Side-chain requirements of a nanobody directed at an actinomycete ester cyclase

The target, an ester cyclase from Actinomycetes, has the sequence: MAELSDEGSKLVRTYYEQFLTAPGDLRIADEILAPDVVFDNPISPDGIHGLPAYKEFALRWYGGFPDRVFTIDELLEQEDKVAASFTITGTHRGVFMGAAPTGERITVRGMNIFRIEEGRIKEVHAFFDPRQLLGPLGLGA

The starting binder, a nanobody (VHH), has the sequence: QVQLQESGGGLVQAGGSLRLSCAASGSIISDYQVGWYRQAPGKQREFVAISYKEDTLYAGSVKGRFTISRDNAKNTVYLQMNSLEPEDTAVYYCNVVIDGKQYWGQGTQVTVSA

Backbone model:
């Protein structure tokens, strides 16, 4: 029986659709992320290291943007890597990166490259213009 | 299939307290993310609190005044609401997330008078 998607693609769809998109599900992090996962992104200069820190990162999004949607625009898998372009939308309704809620909507377009190891996401490398996130919130004027 | 029933809502004066309960049946919820949301007339449903294992999160507008808790033996989630303000007036819904799917109760009305 032919599969419609690879194991890596399935993990990455779960990451966006169940872990990050509202309401979010922190239990999914325990299932799909490696305990020593590393997340490298433009707004965390030292990176996010390990599952506890990754959950804290997710909780900031959960609180800051309770209506958030992470949409996969395109997804490509080869070997142990998955590349996904995405669009994030949401309304700034909670404290996020020190900014009090502004009520502004965000639209952030970007890309993640994931490395899969032993059936779990081991590395996430994010590429996006941080002005798309920070500008609407008044953080980087 | 899990079913959620909220209770404990009512009318209270500003500065008062209420404790909401959410009893779950049809599934044990102790290992899943649970939360409270609210919806005021004419507004979108908004996040109030989330709990999963040791992790808790509160909306900024309720932090320090509201506490989410559980009694796993009773398969029940609570929201203790202190120092209530008229702006807290809403229908409050409890929620459990099981494998990425959301299950909601029918809501309980909380009305805070000046």
């Amino acid at each position: 029986m032919a599969e419609l998607s690879d194991e890596g693609s399935k993990l990455v769809r779960t990451y966006y659709e169940q872990f990050l998109t509202a309401p979010g599900d922190l239990r999914i992090a325990d299932e799909i992320l490696a305990p020593d996962v590393v997340f490298d992104n433009p707004i965390s200069p030292d990176g996010i290291h390990g599952l506890p820190a990754y959950k804290e990162f997710a909780l900031r999004w959960y609180g800051g943007f309770p209506d958030r949607v992470f949409t996969i625009d395109e997804l490509l898998e080869q070997e142990d890597k998955v590349a996904a372009s995405f669009t994030i939308t949401g309304t700034h309704r909670g404290v996020f990166m020190g900014a009090a809620p502004t009520g502004e909507r965000i639209t952030v377009r970007g890309m993640n490259i994931f490395r899969i190891e032993e059936g779990r996401i081991k590395e996430v490398h994010a590429f996006f213009d941080p002005r798309q996130l920070l500008g609407p919130l008044g953080l980087g004027a | 299939q899990v079913q959620l029933q909220e209770s404990g809502g009512g009318l209270v004066q500003a500065g008062g307290s209420l404790r909401l309960s959410c009893a779950a049946s049809g599934s044990i919820i102790s290992d899943y993310q649970v939360g409270w949301y609210r919806q005021a007339p004419g507004k979108q449903r908004e996040f109030v609190a989330i709990s999963y294992k040791e992790d808790t999160l509160y909306a900024g507008s309720v932090k320090g005044r509201f506490t989410i808790s559980r009694d796993n033996a009773k398969n029940t989630v609570y929201l203790q609401m202190n120092s209530l303000e008229p702006e807290d007036t809403a229908v409050y819904y409890c929620n459990v997330v099981i494998d990425g799917k959301q299950y909601w109760g029918q809501g309980t009305q909380v009305t805070v008078s000046a």

Residues are numbered sequentially along each chain, without an antibody numbering scheme. All structures and binding effects described here are predicted by computation, not measured.

The site combines the target's P23–D25 loop, the helical residues L26, R27, D30 and E31, and a helical patch around L59 and Y62. In CDR1 of the binder, Y32 lies against target R27, and Q33 hydrogen-bonds to the backbone of G24 and L26. In CDR2, Y52 and K53 converge on target D30, while D55 and L57 meet the L59 patch. CDR3 runs along target P23 and D25. Each design is compared with the reference, the best design up to that point, initially the starting nanobody.

After Y32L/Q33N/K53H, predicted affinity for the target is much lower. No reliable binding mode emerges. The substitutions remove the ring beside target R27, shorten the amide that reaches the target backbone, and replace the lysine paired with target D30 by a mostly neutral histidine. Any of these could be responsible.

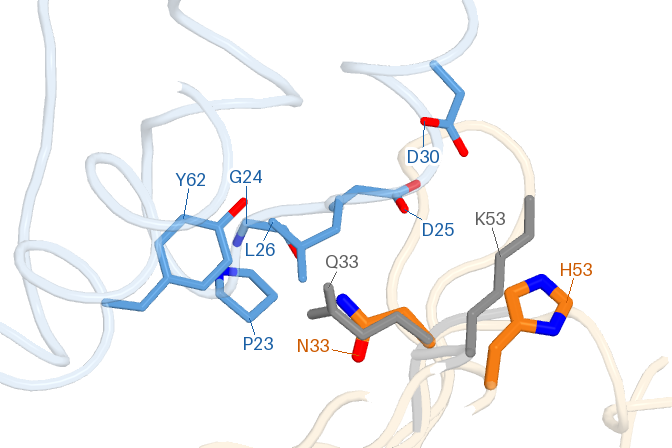
Q33N and K53H overlaid on the earlier pose near target G24, L26 and D30, with old side chains gray, new ones orange and target residues blue. Each close-up shows one of several predicted models, with close polar atoms joined by dashes; the discussion ignores those that don't recur across predictions.

G100R, compared with the reference, is predicted to reduce affinity sharply. The CDR3 glycine makes a backbone hydrogen bond to target D25, and the arginine variant cannot be placed with confidence. In this background, the loop may accommodate a large side chain poorly.

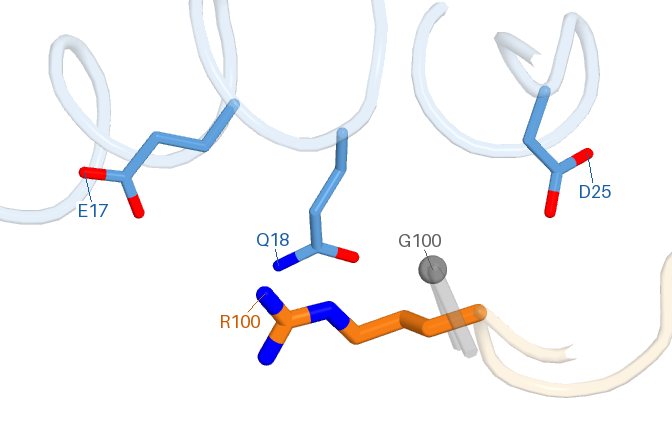
G100R with target E17, Q18 and D25.

The D55I/L57F/G100R variant's engagement with the target likely intensifies. Binder I55 touches target L26 and K55 instead of L59, and F57 keeps the L59 contact while exchanging Y62 for G63. R100 lies along target I28 and forms a salt bridge with E31, and binder D99 no longer sits near that like charge. Framework Y37 and F47 also reach target P23 and G63, respectively. Since G100R alone is unfavorable, its effect appears to depend on the more hydrophobic CDR2. This design becomes the reference.

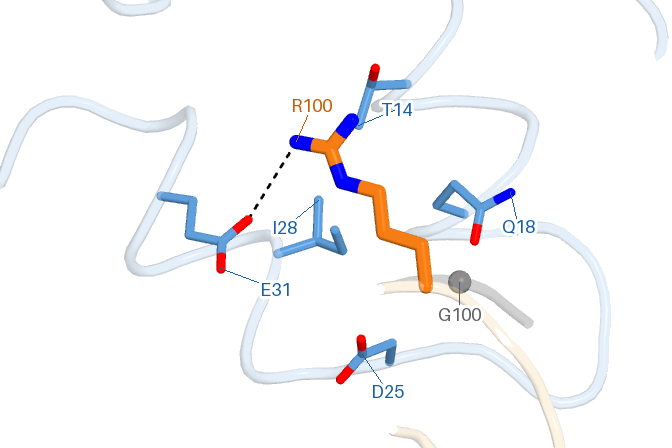
G100R with target T14, Q18, D25, I28 and E31.

After V34A, the computed affinity is much lower. Binder V34, in CDR1, has no persistent contact with the target, so the contacts do not explain why the variant lacks a dependable pose.

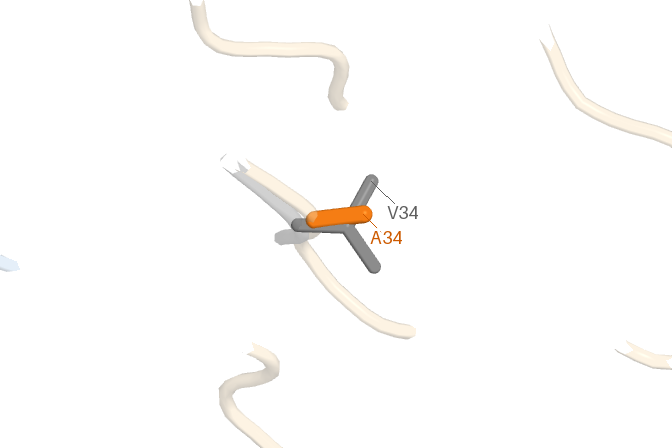
V34A overlaid on the earlier pose, with no target residue close enough to be drawn.

Y52G/K53P/I55V is predicted to weaken binding greatly relative to the reference. The model finds no convincing complex. Binder Y52 covers target L26 and R27 and hydrogen-bonds to D30, which also pairs with K53. Glycine and proline can supply neither side-chain bond, and valine shortens the contact at position 55, although the individual effects cannot be separated here.

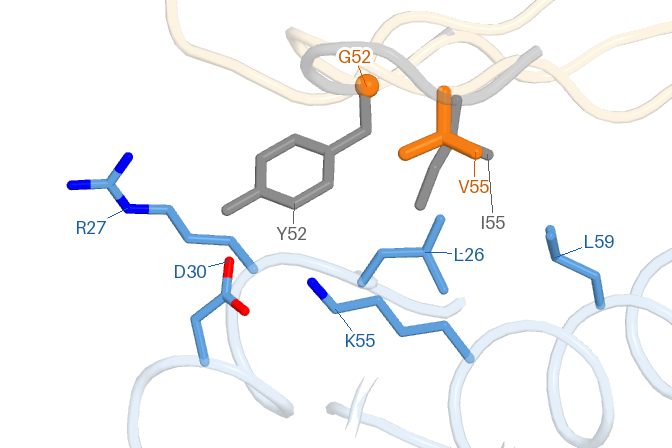
I55V and Y52G overlaid on the earlier pose, with target L26, R27, D30, K55 and L59.

With I28D/Y32D/E54D, engagement with the target likely strengthens. At binder position 32, a ring resting against target R27 gives way to a salt bridge with it, while positions 28 and 54 make no lasting contact before or after. Binder Q102 gains a hydrogen bond to the target's G24 backbone, and packing is lost between binder Q33, Y37 and Y52 and target D25, P23 and D30, respectively. The new charge pair is a plausible cause, but no design isolates it. All three substitutions pass into the reference.

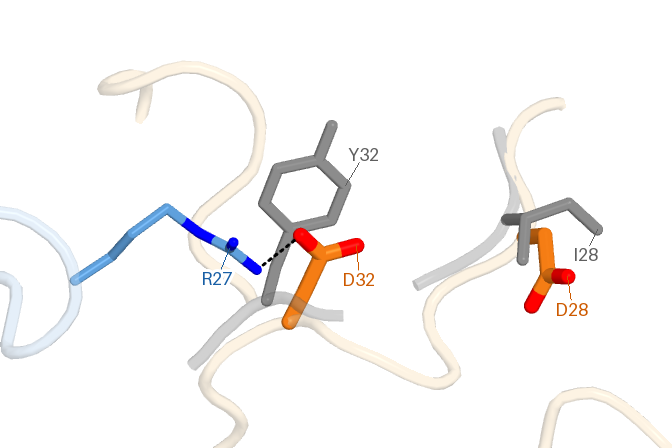
Y32D and I28D with target R27.

After Y52D, modelled affinity falls steeply, and the binder's position becomes uncertain. Aspartate lacks the ring that covers target L26 and R27, and it would put a negative charge near target D30, formerly the tyrosine's hydrogen-bond partner. Both changes probably count against it.

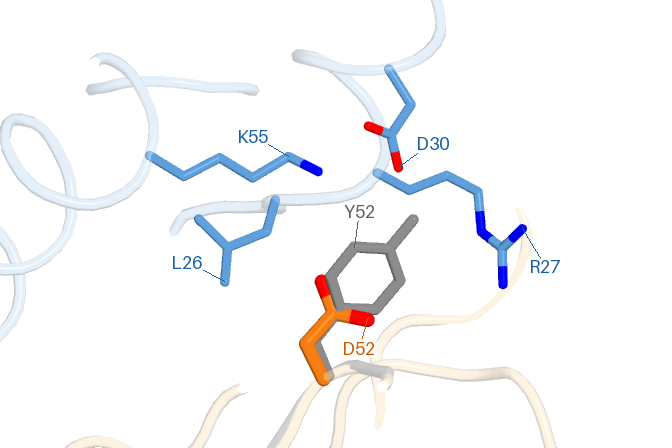
Y52D overlaid on the earlier pose, with target L26, R27, D30 and K55.

I55N, set against the reference, is expected to reduce affinity substantially. Binder I55 rests against target K55, and asparagine yields no trustworthy pose. A polar amide may be a poor partner for the lysine's hydrocarbon stem, although the starting design does accommodate aspartate here, with a different contact.

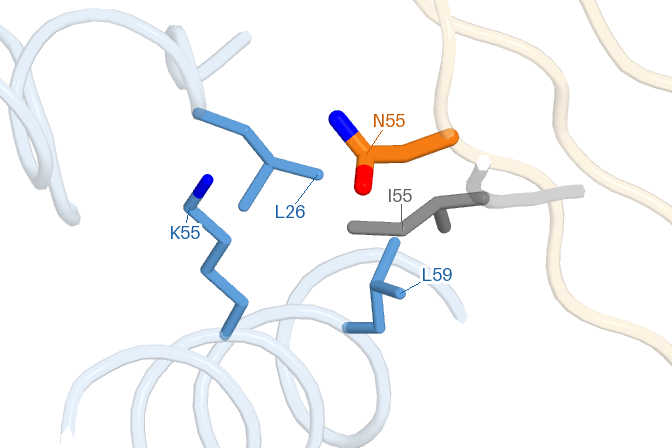
I55N with target L26, K55 and L59.

The D32P/I50T/Q102L variant's hold on the target likely fades markedly. No well-defined complex is obtained. Proline cannot keep the salt bridge to target R27, threonine offers less nonpolar surface to target Y62, and leucine lacks the amide of Q102, which lies over target P23 and bonds to the G24 backbone. The loss cannot be assigned to any one of them.

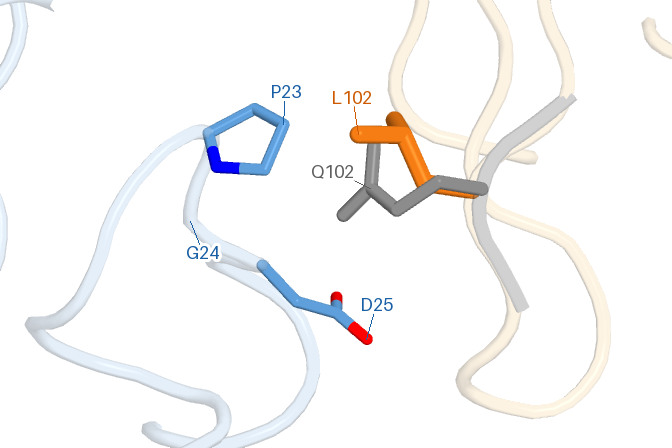
Q102L overlaid on the earlier pose, with target P23, G24 and D25.

After V34A, now made in the reference carrying I28D/Y32D/E54D, predicted affinity is higher. Neither valine nor alanine contacts the target steadily, so the contacts again offer no explanation. The reversal from the earlier V34A design suggests an indirect effect, perhaps on how the altered CDR1 is held. The alanine is carried forward.

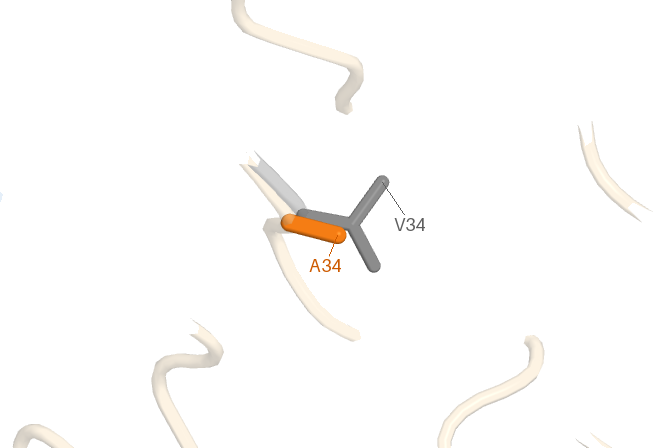
V34A, with no target residue near enough to appear.

I55V, compared with this reference, is predicted to lower affinity considerably. Valine is only one carbon smaller than the isoleucine touching target K55, yet the pose is no longer secure. Together with I55N, this suggests that the contact depends on reach as well as nonpolar character.

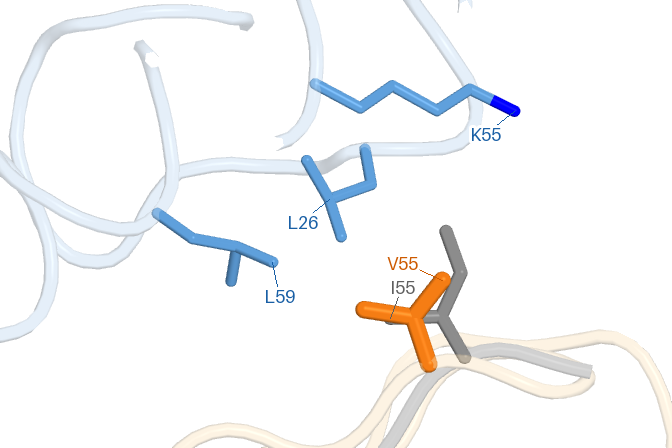
I55V with target L26, K55 and L59.

The R100A variant's engagement likely weakens a great deal. Alanine still touches target Q18, but loses the arginine's contact with I28 and its salt bridge to E31. Binder Q44 and Q102 also lose their hydrogen bonds to target T91 and G24, and W104 leaves target P23. In this background, the long, charged side chain appears to steady the wider interface.

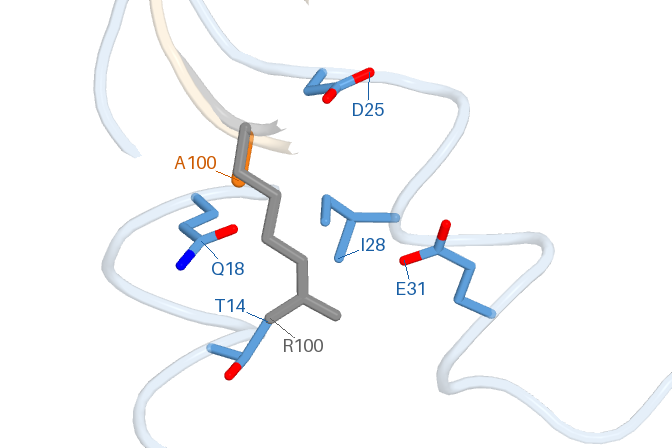
R100A with target T14, Q18, D25, I28 and E31.

After F57Y, the expected affinity is higher. Both rings sit against target L59, and the added hydroxyl makes no identified bond, so the contacts do not account for the gain. It may simply suit a partly exposed position. The design is adopted as the reference.

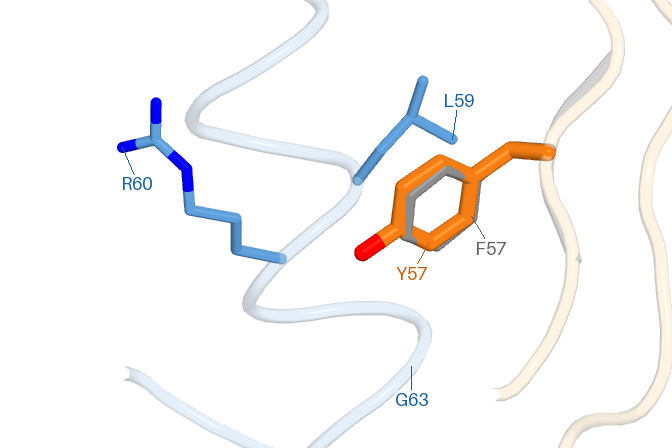
F57Y with target L59, R60 and G63.

D31N/Y57L/D99N is predicted to reduce affinity greatly, and leaves the binding mode unresolved. Binder D31 bonds to target R27 through its backbone, which asparagine retains, and D99 has no stable contact. Losing two negative charges could matter, as could returning from a ring to leucine beside target L59, but these effects are confounded.

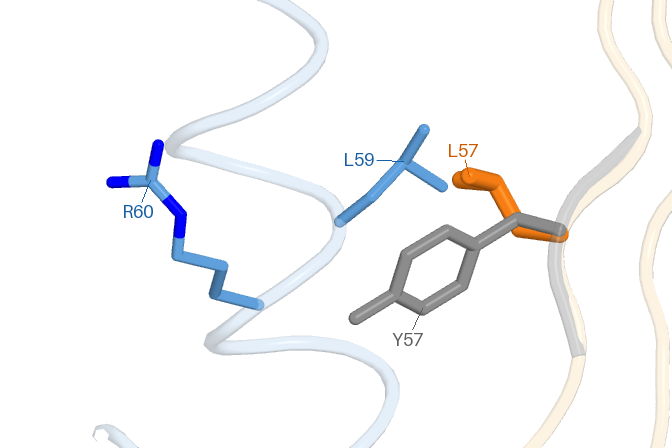
Y57L overlaid on the earlier pose, with target L59 and R60.

The Y52A variant's engagement with the target likely declines sharply. Alanine can neither cover target L26 and R27 nor hydrogen-bond to D30, and no credible pose remains. Because it adds no charge, repulsion is not needed to explain the sensitivity of this position, and the missing tyrosine side chain is the likelier common cause.

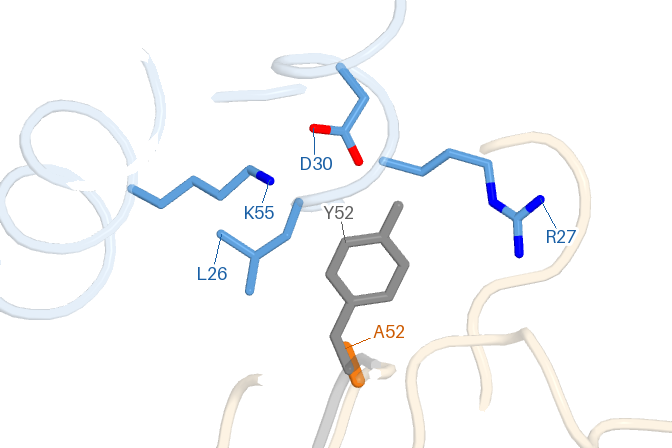
Y52A overlaid on the earlier pose, with target L26, R27, D30 and K55.

The best design overall is the reference produced by F57Y, which differs from the start by I28D/Y32D/V34A/E54D/D55I/L57Y/G100R. Its interface is modelled with confidence, and it is predicted to bind far better than the starting nanobody.

Its sequence is: QVQLQESGGGLVQAGGSLRLSCAASGSDISDDQAGWYRQAPGKQREFVAISYKDITYYAGSVKGRFTISRDNAKNTVYLQMNSLEPEDTAVYYCNVVIDRKQYWGQGTQVTVSA

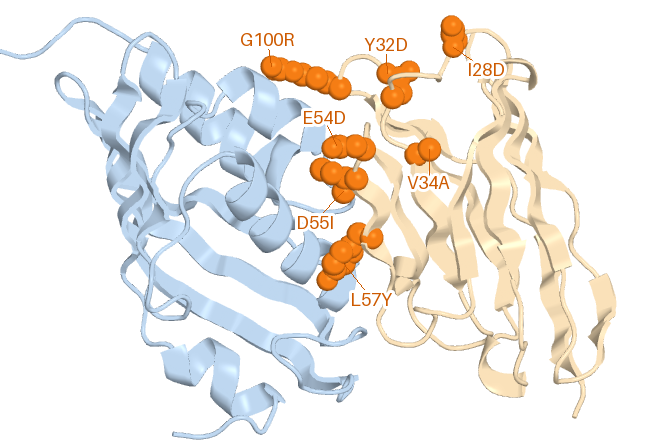
The final complex, with the target pale blue, the binder pale orange and side chains that differ from the start shown as orange spheres.

The predictions favor a binder that combines close packing with complementary charges. Single substitutions give the clearest support to Y52, over target L26 and R27 and bonded to D30; I55, against target K55; Y57, against target L59; and R100, along target I28 and paired with E31. With less direct evidence, they favor an acid at binder position 32 for target R27, a lysine at 53 for target D30, glutamines at 33 and 102 for the backbone around target G24, and isoleucine at 50 for target Y62. In the final model, framework Q44, E46, F47 and W104 extend the interface to target T91, R93, G63 and P66, and P23, respectively.

The substitutions to avoid are small or acidic residues at binder position 52, valine or asparagine at 55, and alanine at 100 once the arginine is established. G100R and V34A are each favored only in some backgrounds, so their predicted benefit should not be assumed to transfer to another design.